Minibinder variants against cold shock-like protein CspA of Vibrio cholerae serotype O1

Target sequence: MSQKMTGSVKWFNETKGFGFISQDNGGQDVFVHFKSIVSEGFKTLAEGQRVSFTVEQGKKGPQAAQVTAL

Starting binder sequence: SREIERMVQESIDLMDIVLDFFEELEDIEEDVVKRLIEIMEENRNRIINRAGGRDSRDIRRLKRRVEEFKRKLIAIYRRKKANQ

Computed backbone of the complex, before any changes:
Amino acid sequence: MSQKMTGSVKWFNETKGFGFISQDNGGQDVFVHFKSIVSEGFKTLAEGQRVSFTVEQGKKGPQAAQVTAL
Amino acid sequence: SREIERMVQESIDLMDIVLDFFEELEDIEEDVVKRLIEIMEENRNRIINRAGGRDSRDIRRLKRRVEEFKRKLIAIYRRKKANQ
Repeated sequence: MSQKMTGSVKWFNETKGFGFISQDNGGQDVFVHFKSIVSEGFKTLAEGQRVSFTVEQGKKGPQAAQVTAL
Repeated sequence: SREIERMVQESIDLMDIVLDFFEELEDIEEDVVKRLIEIMEENRNRIINRAGGRDSRDIRRLKRRVEEFKRKLIAIYRRKKANQ
């Protein structure tokens, strides 16, 4: 029952395909893997990009899912 | 406090995710290593500031885990460079 969150991309490395999202709610930065980006084209994010996402609990902890550019 | 304890655990979880992902990367640039360390140190400092400077058990645990993260990250980086 994940709630949609919003935030800004803190950093994203296009070559390695991962980065971090700074959450608008003041929470801890959230890890994002490129496979979690919702896009029909190239799955990448730009620093400062506004995004909508959910936070899913993985084995190691929370990760961003369904990351969509706003 | 509960808030600080939660923030500390979330930071530790994030570091663990990063280490696991880092292990799977085929090659790694030094600037990526530096940036990851900077991010975790910034997060540590924010939590310390939120705790008002008190050096509680949770804060000491956070400090230790950040240093452990740095050592592990550098060790992984060095192993991958040696295998190139």

All structures and binding effects described here are computed rather than measured.

(1) With E to D at position 29 and M to F at position 40, predicted binding is weaker than in the starting design. In the binder's loop, the shorter D29 loses the salt bridge that E29 makes with target K16. On helix 2, F40 lies against target F20, as methionine does. Contacts also shift elsewhere, and neither mutation can be blamed alone. The starting design remains the current lead.

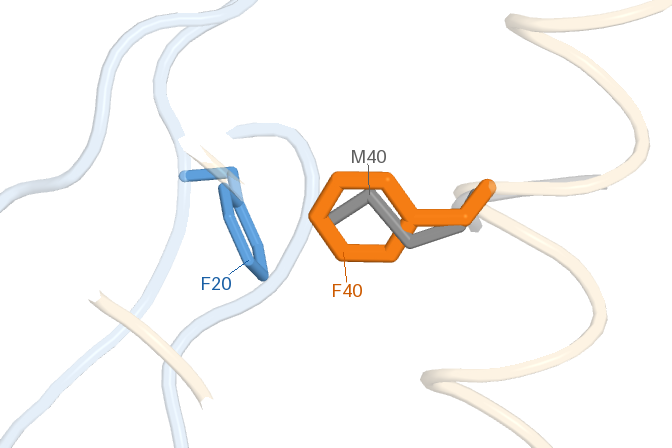
M to F at position 40 beside target F20, with the old side chain gray, the new one orange and the target blue. Only one of the repeated predictions is pictured each time, with dashes for its possible hydrogen bonds; the text goes by what most predictions agree on, which may be fewer bonds.

(2) If F to Y at position 21 is introduced, binding is expected to stay about the same. Either ring on helix 1 rests against target F18, F31 and H33. Tyrosine adds hydrogen bonds to target H33 and the K16 backbone, while binder D20 loses its salt bridge with target K60. That loss, or the cost of taking a hydroxyl out of water, may offset the new bonds. The mutation is not kept.

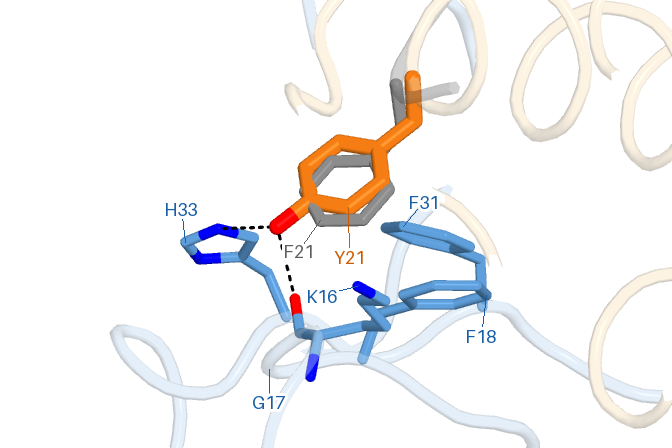
F to Y at position 21, with target K16, F18, F31 and H33.

(3) E to A at position 10 and E to P at position 29: modelled binding deteriorates relative to the current lead. Alanine on helix 1 still touches target Q28, and proline in the loop replaces the salt bridge to target K16 with simple packing. Both mutations remove a negative charge, and proline also restricts the backbone, but the contacts do not single out a cause. The candidate is set aside.

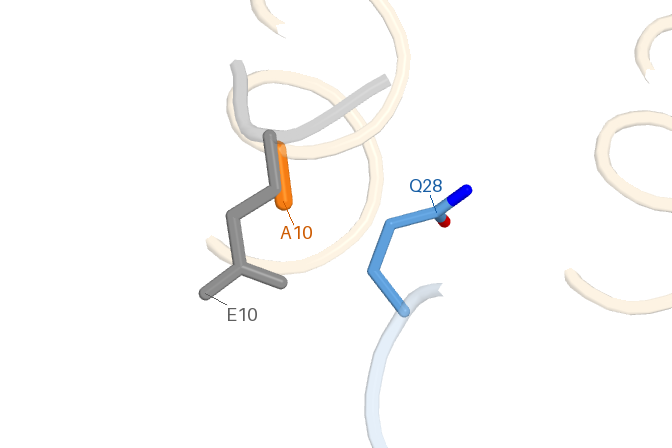
E to A at position 10, with target Q28.

(4) The binder is changed by N to Y at position 43, and the predicted result is a large impairment. The asparagine on helix 2 only grazes target K10, Q28 and D29. With tyrosine, the complex cannot be modelled reliably, so there are no new contacts to compare. A bulky ring may simply not fit beside this polar patch. The current lead keeps N43.

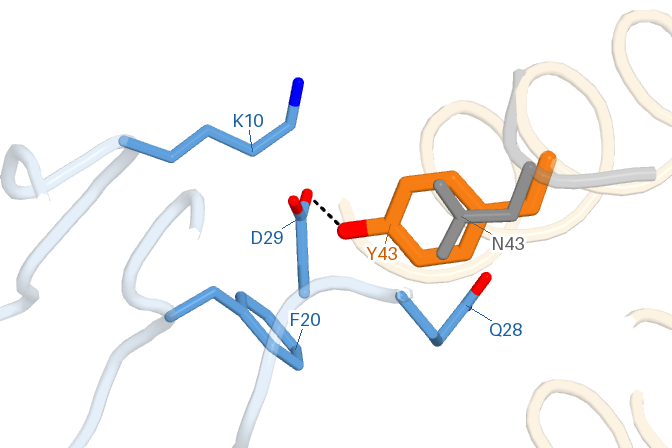
N to Y at position 43, with target K10, F20, Q28 and D29.

(5) The candidate with V to T at position 18 is compared with the current lead, and its computed binding is judged far better. Valine on helix 1 packs against target F20, whereas the similarly sized but more polar threonine only brushes target F20 and F31. Elsewhere, binder L14 reaches target V30, binder N43 forms a hydrogen bond with target D29, and binder I47 meets target Q28, although binder D27 loses its salt bridge to target K16. The gain may therefore come from a small adjustment in how the helices sit on the target. This candidate becomes the current lead.

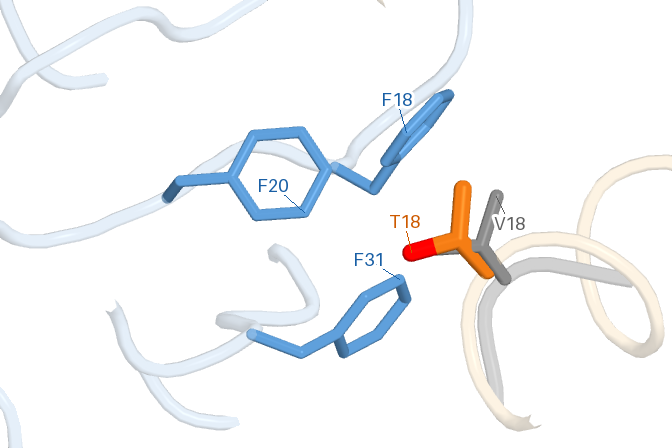
V to T at position 18, with target F18, F20 and F31.

(6) With D to N at position 13 and T to V at position 18, predicted binding trails that of the current lead by a wide margin. On helix 1, D13 rests on target P62, while N13 only skims target K60, G61 and P62. Valine regains its contact with target F20, but binder L14 loses target D29 and V30. Undoing the previous gain probably explains much of the decline, though position 13 may contribute. Neither mutation is carried forward.

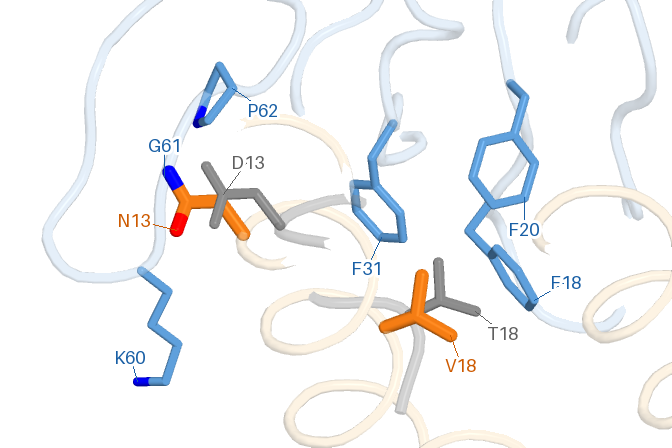
T to V at position 18 and D to N at position 13, with target F18, F20, F31 and K60 to P62.

(7) In the candidate with E to W at position 29 and R to L at position 50, the modelled association with the target is far weaker. In the current lead, loop residue E29 pairs with target K16, and R50 on helix 2 lightly touches target G26. Both charged side chains become hydrophobic, and no dependable bound arrangement emerges to show which change matters. The current lead stands.

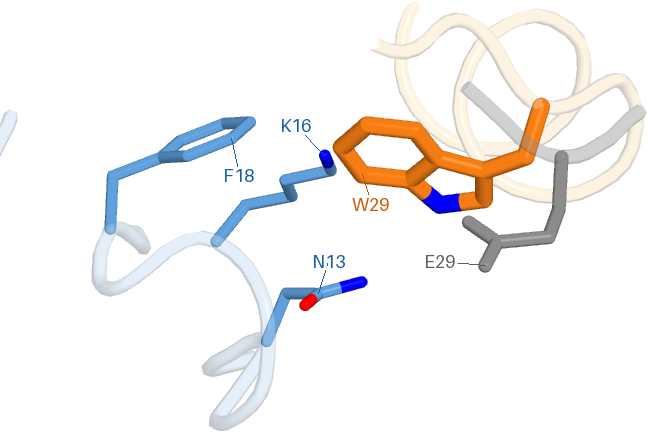
E to W at position 29, with target N13, K16 and F18.

(8) If S to A at position 11 and A to E at position 75 are introduced, binding is expected to change little. Position 11 on helix 1 makes only marginal contact with target Q28 as either serine or alanine, and position 75 on helix 3 has no lasting target contact in either form. Their small part in this interface plausibly explains the tolerance. Neither mutation is retained.

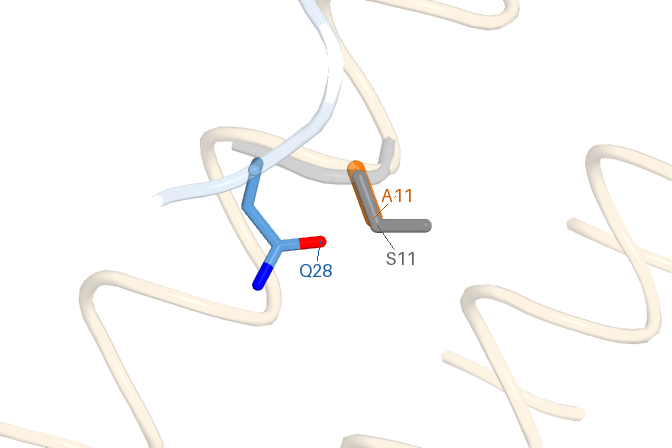
S to A at position 11, with target Q28.

(9) V to T at position 8 and F to M at position 22: predicted binding improves over the current lead. Both sites are on helix 1, and neither original residue holds a steady contact with the target. T8 still has none, but M22 settles against target F18. Flexible methionine may reach this ring more easily than rigid phenylalanine, although its effect is not isolated. Both mutations pass into the current lead.

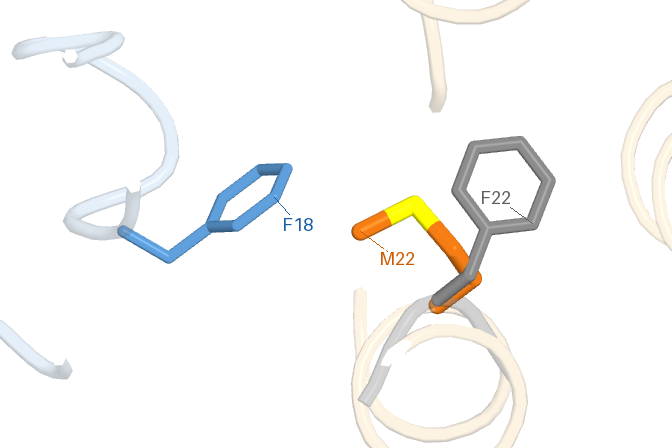
F to M at position 22, with target F18.

(10) The binder is changed by F to Y at position 21 and E to P at position 29, with no net effect on computed binding. Y21 again keeps the aromatic contacts and forms hydrogen bonds with target H33 and the K16 backbone. P29 touches target K16 but cannot pair with its charge. Either that salt bridge is dispensable here or the tyrosine compensates for its loss. The current lead is unchanged.

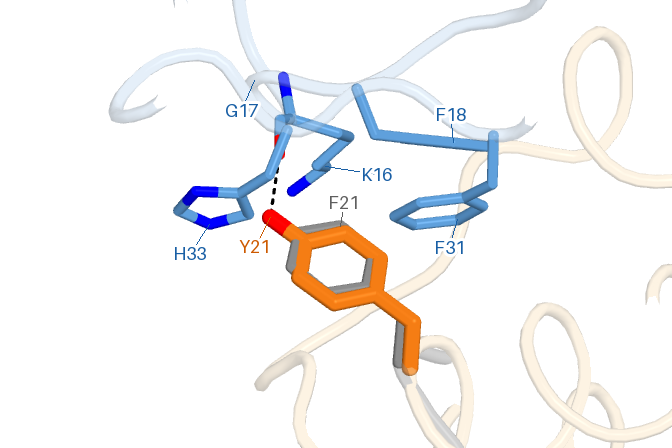
F to Y at position 21, with target K16, G17, F18, F31 and H33.

(11) The candidate with D to S at position 13 and I to V at position 47 is compared with the current lead, and its predicted binding is judged better. Both side chains shrink, leaving S13 on helix 1 only faintly in contact with target P62, and V47 on helix 2 with target Q28. Meanwhile, target Q28 gains hydrogen bonds with binder S11 and the backbone of binder N43, and its own backbone bonds to binder E10. The smaller residues may let both helices settle around this glutamine, but their separate roles are unknown. This candidate becomes the current lead.

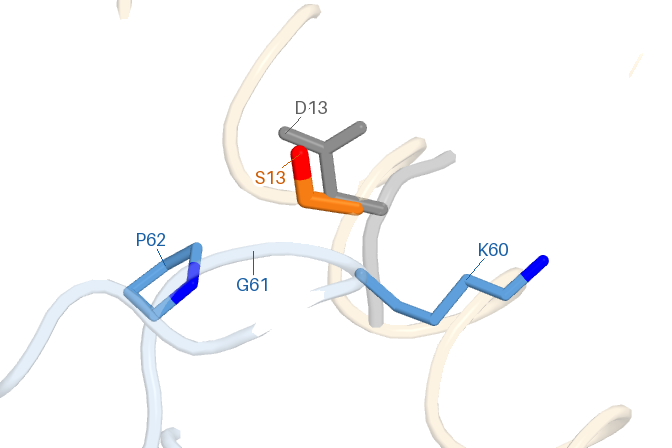
D to S at position 13, with target K60, G61 and P62.

(12) With D to S at position 27, modelled binding resembles that of the current lead. This loop residue keeps its backbone hydrogen bond to target K16, and serine adds a side-chain bond to the same lysine. Elsewhere, binder M7 loses contact with target Q28, binder E10 loses its hydrogen bond there, and binder I17 leaves target P62. The gains and losses may cancel. The current lead keeps D27.

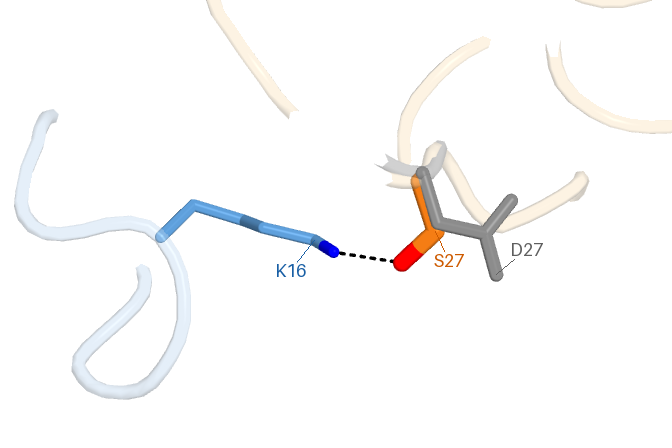
D to S at position 27, with target K16.

(13) In the candidate with R to L at position 46, predicted binding is about as strong as in the current lead. The arginine on helix 2 forms a hydrogen bond with target Q28 and a salt bridge with target D29, but also lies near the positive charge of target K10. Leucine only brushes target G26, G27 and Q28, so relief from repulsion may balance the lost attractions. The mutation is not adopted.

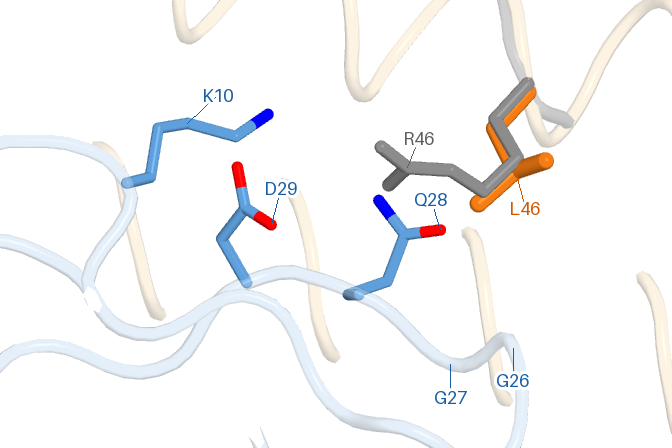
R to L at position 46, with target K10 and G26 to D29.

(14) If L to I at position 14 and R to W at position 35 are introduced, binding is expected to weaken greatly. L14 on helix 1 nestles among target F20, D29, V30 and F31, and R35 on helix 2 lies against target W11. The candidate yields no trustworthy model of the complex. Isoleucine branches closer to the backbone and may fit poorly, or tryptophan may crowd target W11, but the two effects cannot be separated. Neither mutation is kept.

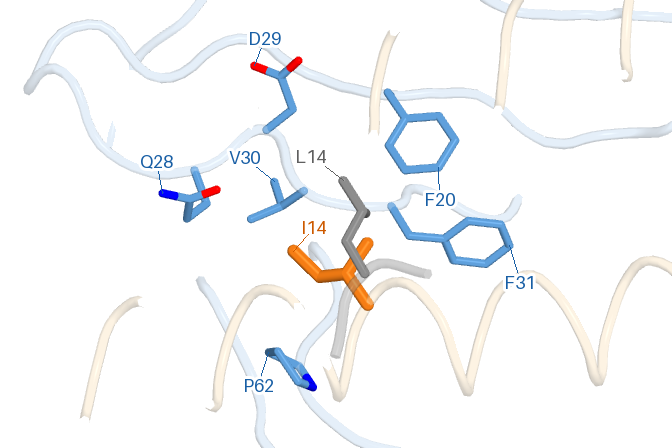
L to I at position 14, with target F20, Q28, D29, V30, F31 and P62.

The best design overall is candidate 11, which has a confidently modelled interface and is predicted to bind far better than the start. It carries V to T at positions 8 and 18, D to S at position 13, F to M at position 22 and I to V at position 47.

Final binder sequence: SREIERMTQESISLMDITLDFMEELEDIEEDVVKRLIEIMEENRNRVINRAGGRDSRDIRRLKRRVEEFKRKLIAIYRRKKANQ

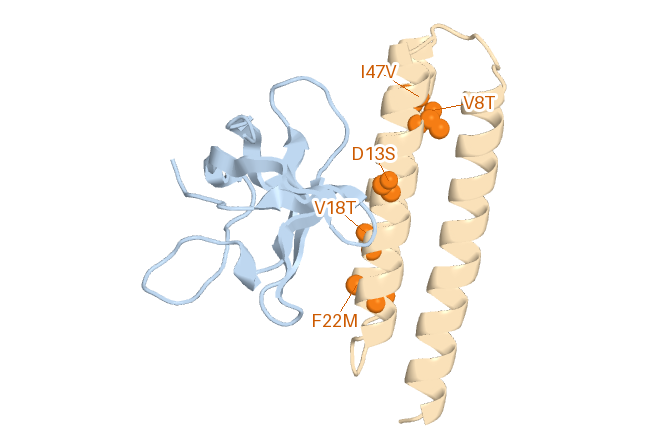
The final complex, with the target pale blue, the binder pale orange and the side chains that differ from the start as orange spheres.

The predictions favor a hydrophobic binder face over the target's exposed aromatic strands. Binder L14, I17, M22, L36, I39 and M40, with phenylalanine or tyrosine at position 21, cover target F18, F20, F31 and H33, while binder R35 and I39 rest on target W11. At binder position 18, threonine is strongly favored over valine, the only gain traced to a single mutation.

Around this core, the favored design places polar groups. Binder E10, S11 and N43 engage target Q28, and N43 also reaches target D29, with small side chains at binder positions 13 and 47 favored as a pair. Binder E42 pairs with target K10, and binder E29 and the backbone at position 27 hold target K16. Serine at binder position 27 and leucine at 46 are tolerated, and an added hydrogen bond does not by itself ensure a gain. The predictions argue against a bulky ring at position 43 and, as pairs, against binder I14 with W35, W29 with L50, D29 with F40, and A10 with P29.